A tyrosine on a beta strand marks the site examined here, with a helix nearby and a phenylalanine and acidic residues in neighbouring loops. The target is a DUF1330 domain-containing protein from Alphaproteobacteria. None of the binders has been made or assayed; all structures and binding effects are predictions.

Target sequence: MAAYLLVTIKAHDFTWLGDYSANVPAIIAKHGGSYLAVSETITRMEGDGPDLDSIVLLTFPSMTAIDACLADPAYAPYKAARLAATSGDMFAFTPRV

Starting design, an 82-residue minibinder: SNVGLMSLEEAKVEKAKAKAKMKRYAGIQDEIERQKAALDLGTPAGRAENAALDRKLMRYIFKHLLAKHRYRQYKARIKELQ

In silico complex, binder last:
């Protein structure tokens, strides 16, 4: 069953993005993942939380694939760079509908 | 460069450069979207080309984000110095 990974990003530093965008897609692809949506233009429809710089939606073959991707040692330095430069949330889920 | 050390004139110059980059990258993104819209996704060749264009589009989205961030920094610096 397909699984989804939703990432919301507010960045105070963007210097990490060059290396991240150059290298992370291959790691995602290694685990069967692909990008369903990436946007840098986010419109707030409701709510008063922090404004976001980007939203990313990924799909993977399974929740296990997401876990494996996020735990891949090759991803670790990119995860550290992202966490140092951003706030936001990362949610994994399987669709019911 | 360190935005906190910029003079007003330096910040104005860098703001204009960042704005020009934002416009240029947005134009490249639009052209890639037009190229994707013309593809036949019913064929393996069309799907392969679409995937390649998506990778290129992601690179320009990230370049655009960096330029937008720089623009905001310079705009804020100008406001501090006025």
């Amino acid at each position: 069953m397909a699984a989804y990974l939703l990432v919301t990003i507010k960045a105070h530093d963007f210097t990490w993005l060059g290396d991240y965008s150059a290298n992370v897609p291959a790691i995602i692809a290694k685990h069967g993942g692909s990008y369903l949506a990436v946007s840098e233009t986010i419109t707030r429809m409701e709510g008063d939380g922090p404004d976001l710089d980007s939203i990313v939606l990924l799909t993977f073959p399974s929740m296990t694939a997401i876990d494996a991707c996020l735990a891949d040692p090759a991803y670790a330095p990119y995860k550290a760079a992202r966490l140092a430069a951003t706030s936001g949330d990362m949610f994994a889920f399987t669709p019911r509908v | 460069s360190n935005v906190g050390l910029m003079s007003l004139e330096e910040a104005k110059v860098e703001k204009a450069k960042a704005k020009a980059k934002m416009k240029r990258y947005a134009g490249i993104q639009d052209e890639i979207e037009r190229q994707k819209a013309a593809l036949d996704l019913g064929t393996p060749a069309g799907r392969a080309e679409n995937a390649a264009l998506d990778r290129k589009l992601m690179r320009y989205i990230f370049k655009h984000l960096l330029a937008k961030h720089r623009y905001r920094q310079y705009k804020a610096r100008i406001k501090e110095l006025q």

The starting binder docks mainly through helix 2. Its M58, I61, F62, L65, L66 and H69 cover target Y35, V38, E40, L17, S21 and F14. Binder Q29 and K68 hydrogen-bond to target E40, and binder R72 pairs with target D53. Each trial tests one mutation against the baseline, the best design at that point.

The first trial introduces R70S in helix 2, replacing an arginine with no consistent target contact. Once it is made, the binder is predicted to grip the target more loosely than the baseline does. The variant yields no reliable binding pose, so contacts cannot explain the decline. Serine's low helix propensity may contribute. R70 stays.

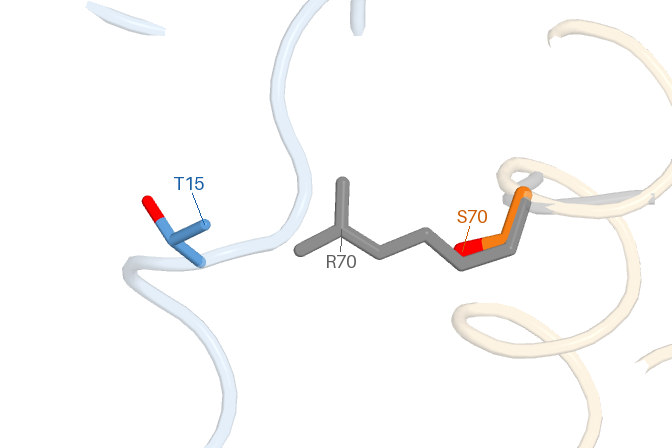
R70S near target T15, with the variant overlaid on the earlier pose, the old side chain in gray, the new one in orange and the target residue in blue. In every panel, a dashed line is a polar contact in that particular model; a bond that most other predictions lack is treated as absent in the text.

R59K exchanges another helix 2 arginine that lacks a stable partner on the target. This variant's predicted affinity rises far above that of the baseline. The lysine only grazes target S21, but hydrogen bonds appear elsewhere: binder K36 and D54 reach the backbone of target Y35, and binder N50 reaches target S34. Binder F62 loses its contact with S21. The gain plausibly comes from better seating along the strand, although how the lysine brings this about is unclear. R59K enters the baseline.

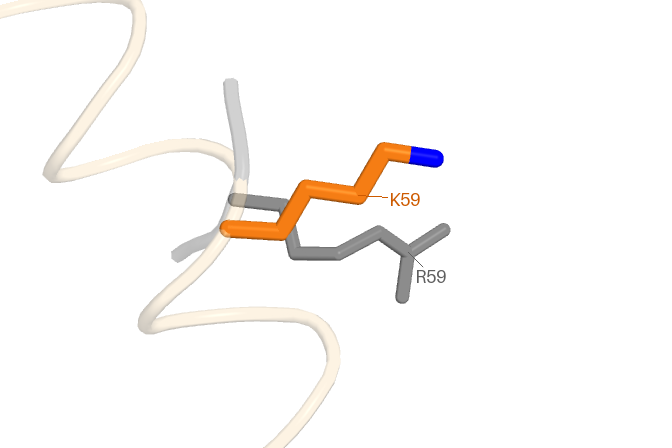
R59K, with no target residue near enough to be shown.

D54M replaces the helix 2 aspartate that now lies against target Y35 and hydrogen-bonds to its backbone. If it is applied, binding is expected to go down sharply. Methionine touches target Y35 and V38 but loses the hydrogen bond. The bonds from binder K36 and N50 also disappear, as does contact between binder M58 and target Y20. The short polar side chain seems to fit a network for which added hydrophobic contact is a poor substitute. D54 is retained.

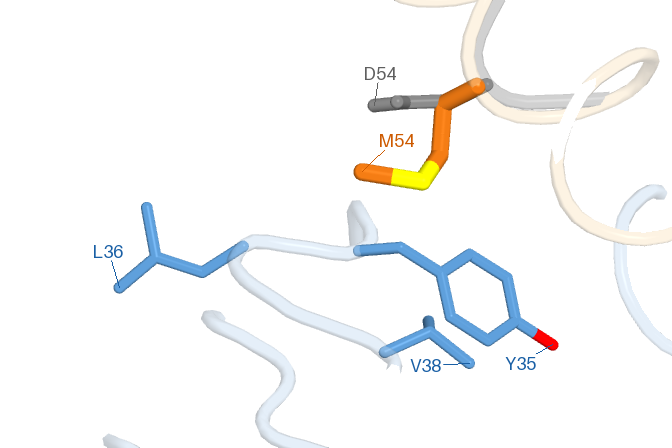
D54M beside target Y35, L36 and V38, with the old binder overlaid on the new pose.

Further along helix 2, H69I removes a histidine that rests against F14 in a target loop. The binder bearing H69I is modelled to engage the target much less tightly than the baseline does. No dependable pose emerges. A flat imidazole ring may suit the phenylalanine better than a branched aliphatic group does, and the histidine stays.

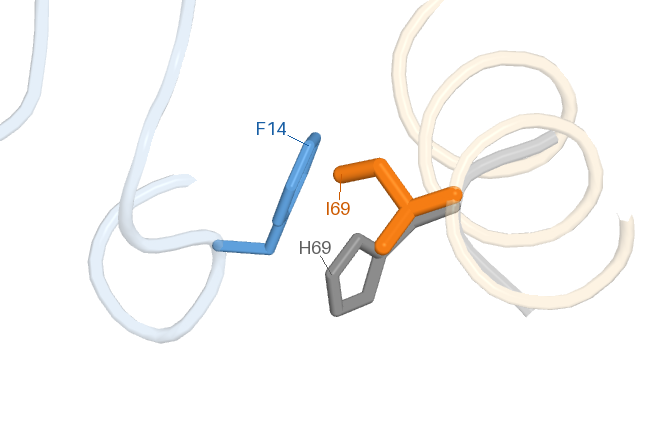
H69I next to target F14, with the variant superimposed on the earlier pose.

L41H changes a leucine in the loop between the binder's helices, where it makes no lasting target contact. Per the model, the mutation leaves affinity essentially unaltered. The histidine finds no regular partner either, which suggests that this side chain contributes little to the interface. The baseline keeps L41.

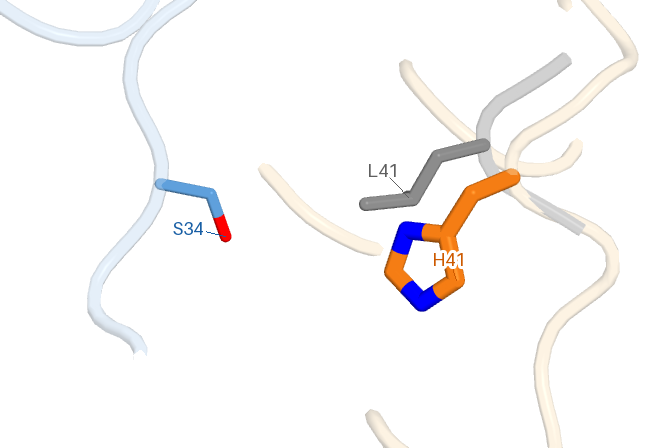
L41H in the vicinity of target S34.

L65I substitutes an isomer for the helix 2 leucine nestled among target L17, E40, D53 and S54. Put simply, it is predicted to make the binder stick far less tightly. The variant cannot be placed on the target with confidence. Since size and hydrophobicity hardly change, the particular shape of isoleucine may fit this spot poorly. The mutation is dropped.

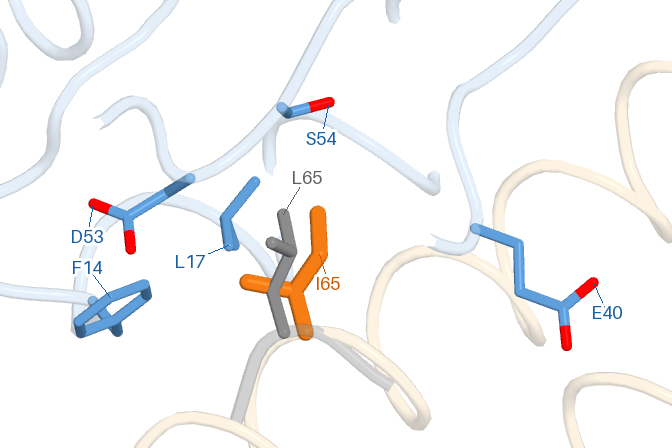
L65I among target F14, L17, E40, D53 and S54.

R72S removes a helix 2 arginine that forms a salt bridge with target D53 while lying near the like-charged target K10. With this mutation made, the binder is expected to hold the target more loosely than the baseline does. The serine has no persistent contact, and the binder adopts a different pose. The salt bridge probably helps position the helix and outweighs any repulsion from K10, so R72 remains.

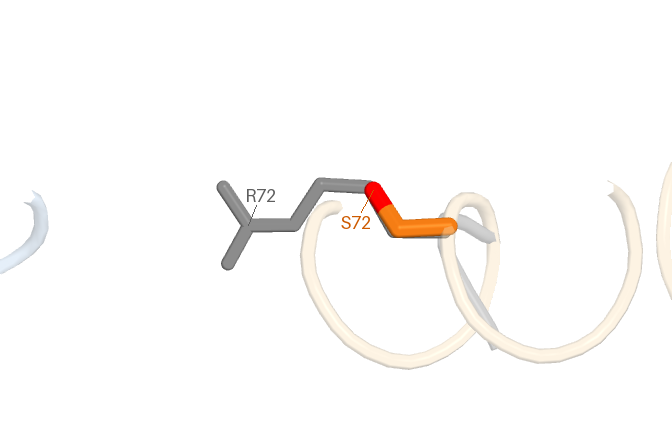
R72S, with the old binder superimposed on the new pose and no target residue close enough to draw.

In helix 1, E33M replaces a glutamate that only brushes target V38. The variant's computed affinity climbs above that of the baseline. Methionine settles against target L36, binder L57 gains contact with target Y35 and V38, and binder F62 meets target W16. In exchange, F62 leaves target G18, binder L65 leaves target L17, and binder H64 loses a hydrogen bond to target E40. A nonpolar side chain likely suits this hydrophobic stretch of strand better than a carboxylate, which is costly to shield from water. E33M joins R59K in the baseline.

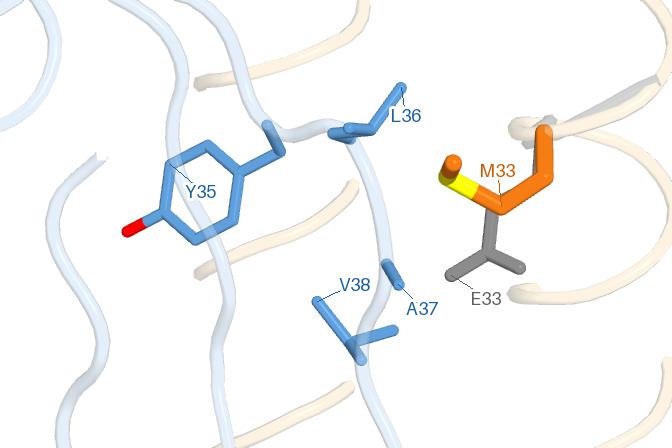
E33M alongside target Y35, L36, A37 and V38.

L57K puts lysine in place of the helix 2 leucine now touching target Y35 and V38. If it is applied, predicted binding falls steeply. The modelling gives no trustworthy pose for the variant. A likely cause is the placement of a charge against aromatic and aliphatic side chains that cannot neutralize it. L57 is kept.

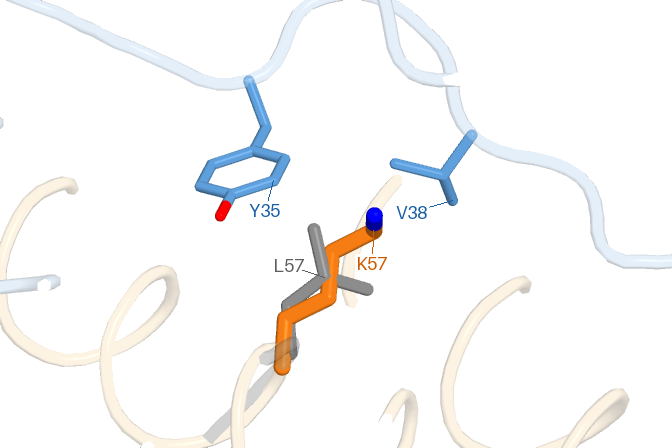
L57K beside target Y35 and V38, with the variant placed on the earlier pose.

One helical turn away, I61A shortens an isoleucine that also contacts target Y35 and V38. The binder bearing I61A is predicted to engage the target more tightly than the baseline does. Alanine only skims target V38 and E40, but binder M58 reaches V38, binder F62 returns to target G18, and binder H64 recovers its bond to E40. Contacts lapse between binder M33 and target L36, binder R55 and target P25, and binder L57 and target V38. The smaller residue may let its neighbours seat more favorably. I61A is carried forward with R59K and E33M.

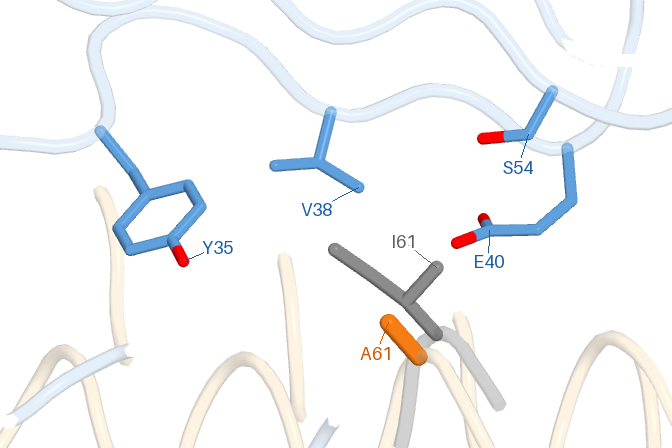
I61A facing target Y35, V38, E40 and S54.

K36H alters the helix 1 lysine that hydrogen-bonds to the backbone of target Y35. According to the model, it greatly lowers affinity for the target. Yet histidine keeps that bond and adds one to target S34, while binder L57 regains target V38. These contacts do not explain the result. Lysine's positive charge or flexible reach may matter, and the baseline retains it.

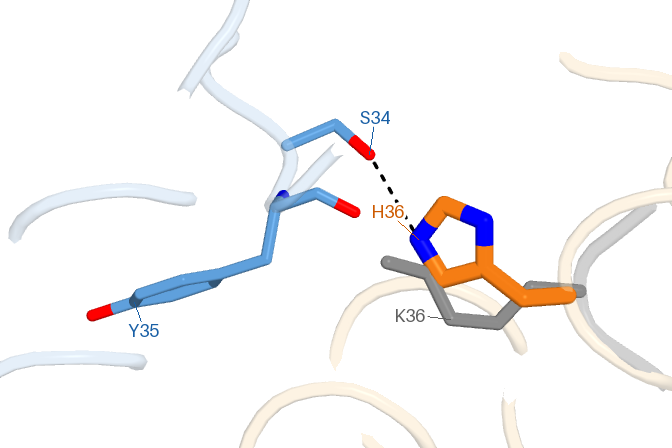
K36H next to target S34 and Y35.

D54E lengthens by one methylene the binder aspartate that touches target Y35 and bonds to its backbone. In short, the binder is expected to stick much less tightly. Glutamate preserves both interactions and also touches and hydrogen-bonds to target S34, but binder L57 loses Y35. With charge conserved, length is the likely problem: the longer side chain may disturb the spacing between helix and strand. The mutation is not adopted.

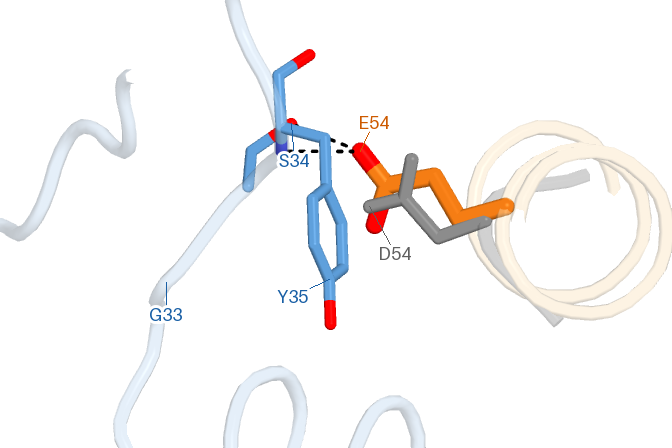
D54E beside target G33, S34 and Y35.

D54Y replaces the same aspartate, the partner of target Y35, with an aromatic residue. Once it is made, the modelled grip is far looser than that of the baseline. No well-defined pose results. Together with methionine and glutamate, tyrosine points to a position with little room for anything larger than aspartate, which again stays.

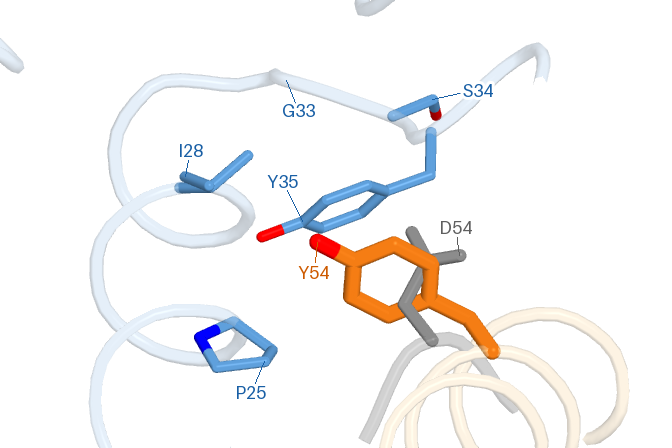
D54Y with target P25, I28, G33, S34 and Y35.

K36N places a short amide where the binder's lysine reaches the backbone of target Y35. The variant's predicted affinity sinks far below that of the baseline. Asparagine makes no sustained contact, and the bond from binder N50 to target S34 is lost. Both replacements tried here are shorter than lysine and lack its dependable positive charge, so reach, charge or both are probably needed. K36 remains.

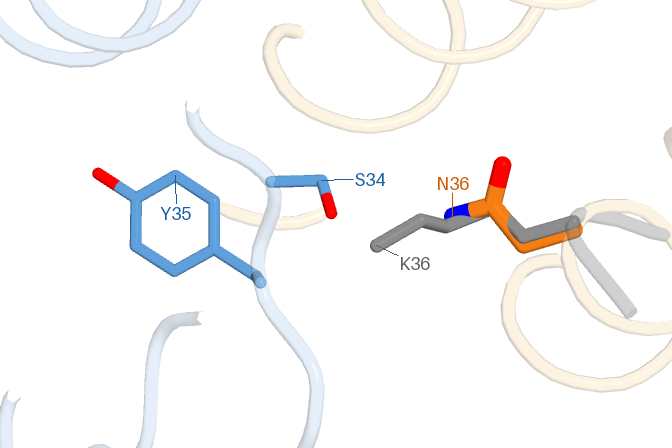
K36N near target S34 and Y35.

F62R changes the helix 2 phenylalanine lying against L17 and G18 of the target helix. If it is applied, binding is expected to stay roughly flat. Arginine contacts target L17 and S21, binder L65 and L66 pick up target F14, and binder K68 leans on target E40, while L65 loses target S54. The arginine's aliphatic stem may stand in for the ring, helped by these adjustments. With no clear gain, F62 stays.

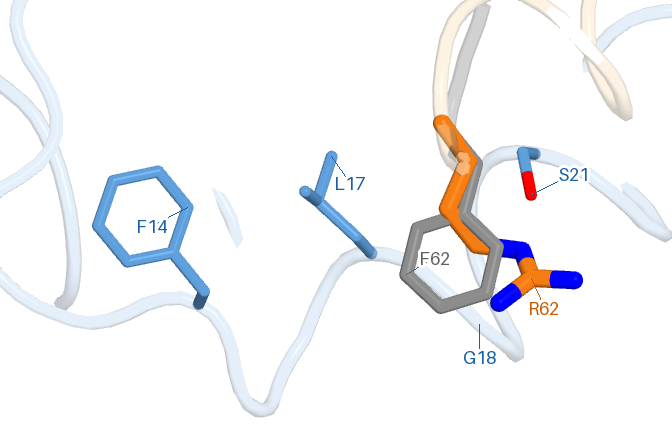
F62R among target F14, L17, G18 and S21.

L65V shrinks the binder leucine that contacts target L17, E40, D53 and S54. The binder bearing it is computed to engage the target about as tightly as the baseline does. Valine keeps L17 and E40, trading D53 and S54 for target F14, and binder K68 gains a hydrogen bond to the backbone of target L52. Valine and isoleucine are both beta-branched, so branching alone cannot account for the L65I result; isoleucine's extra carbon on that branched frame may be harder to accommodate. The baseline keeps L65.

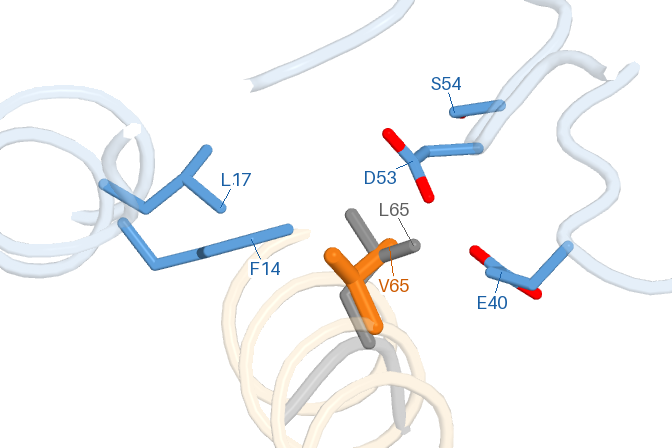
L65V surrounded by target F14, L17, E40, D53 and S54.

The best design overall carries E33M, R59K and I61A. Its interface is modelled with confidence, and its predicted binding ranks far above that of the starting design.

Final sequence: SNVGLMSLEEAKVEKAKAKAKMKRYAGIQDEIMRQKAALDLGTPAGRAENAALDRKLMKYAFKHLLAKHRYRQYKARIKELQ

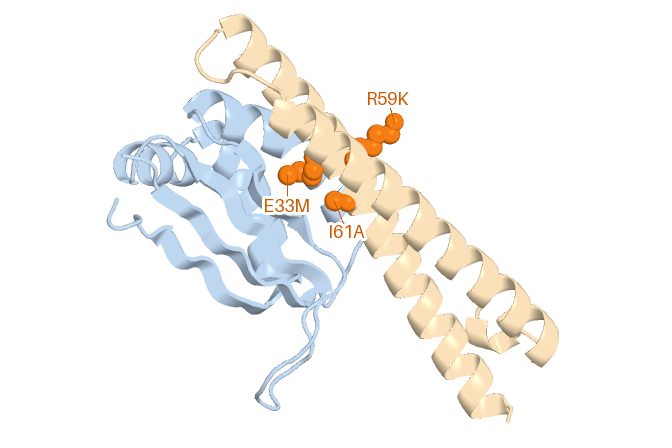
The whole final complex, with the target in pale blue, the binder in pale orange and the side chains that differ from the start as orange spheres.

The predictions favor a binder that meets target S34 and the Y35 backbone with precisely sized polar groups: lysine at binder position 36 and aspartate at 54, accompanied by N50. Beside them, the target's Y35 to V38 stretch suits nonpolar partners such as binder L57 and M58, with a small alanine at 61 and methionine in preference to glutamate at 33. Lysine is favored over arginine at 59, apparently indirectly. Further along the binder, position 62 accepts phenylalanine or arginine against target L17, and 65 accepts leucine or valine. Binder H69 covers target F14 and binder R72 pairs with target D53, while binder Q29, H64 and K68, not varied here, hydrogen-bond to target E40.

The predictions argue against larger residues at binder position 54, shorter ones at 36, lysine at 57, isoleucine at 65 or 69, and serine at 70 or 72. Along the target strand in particular, they favor side chains of well-matched length and charge over those that merely add contacts.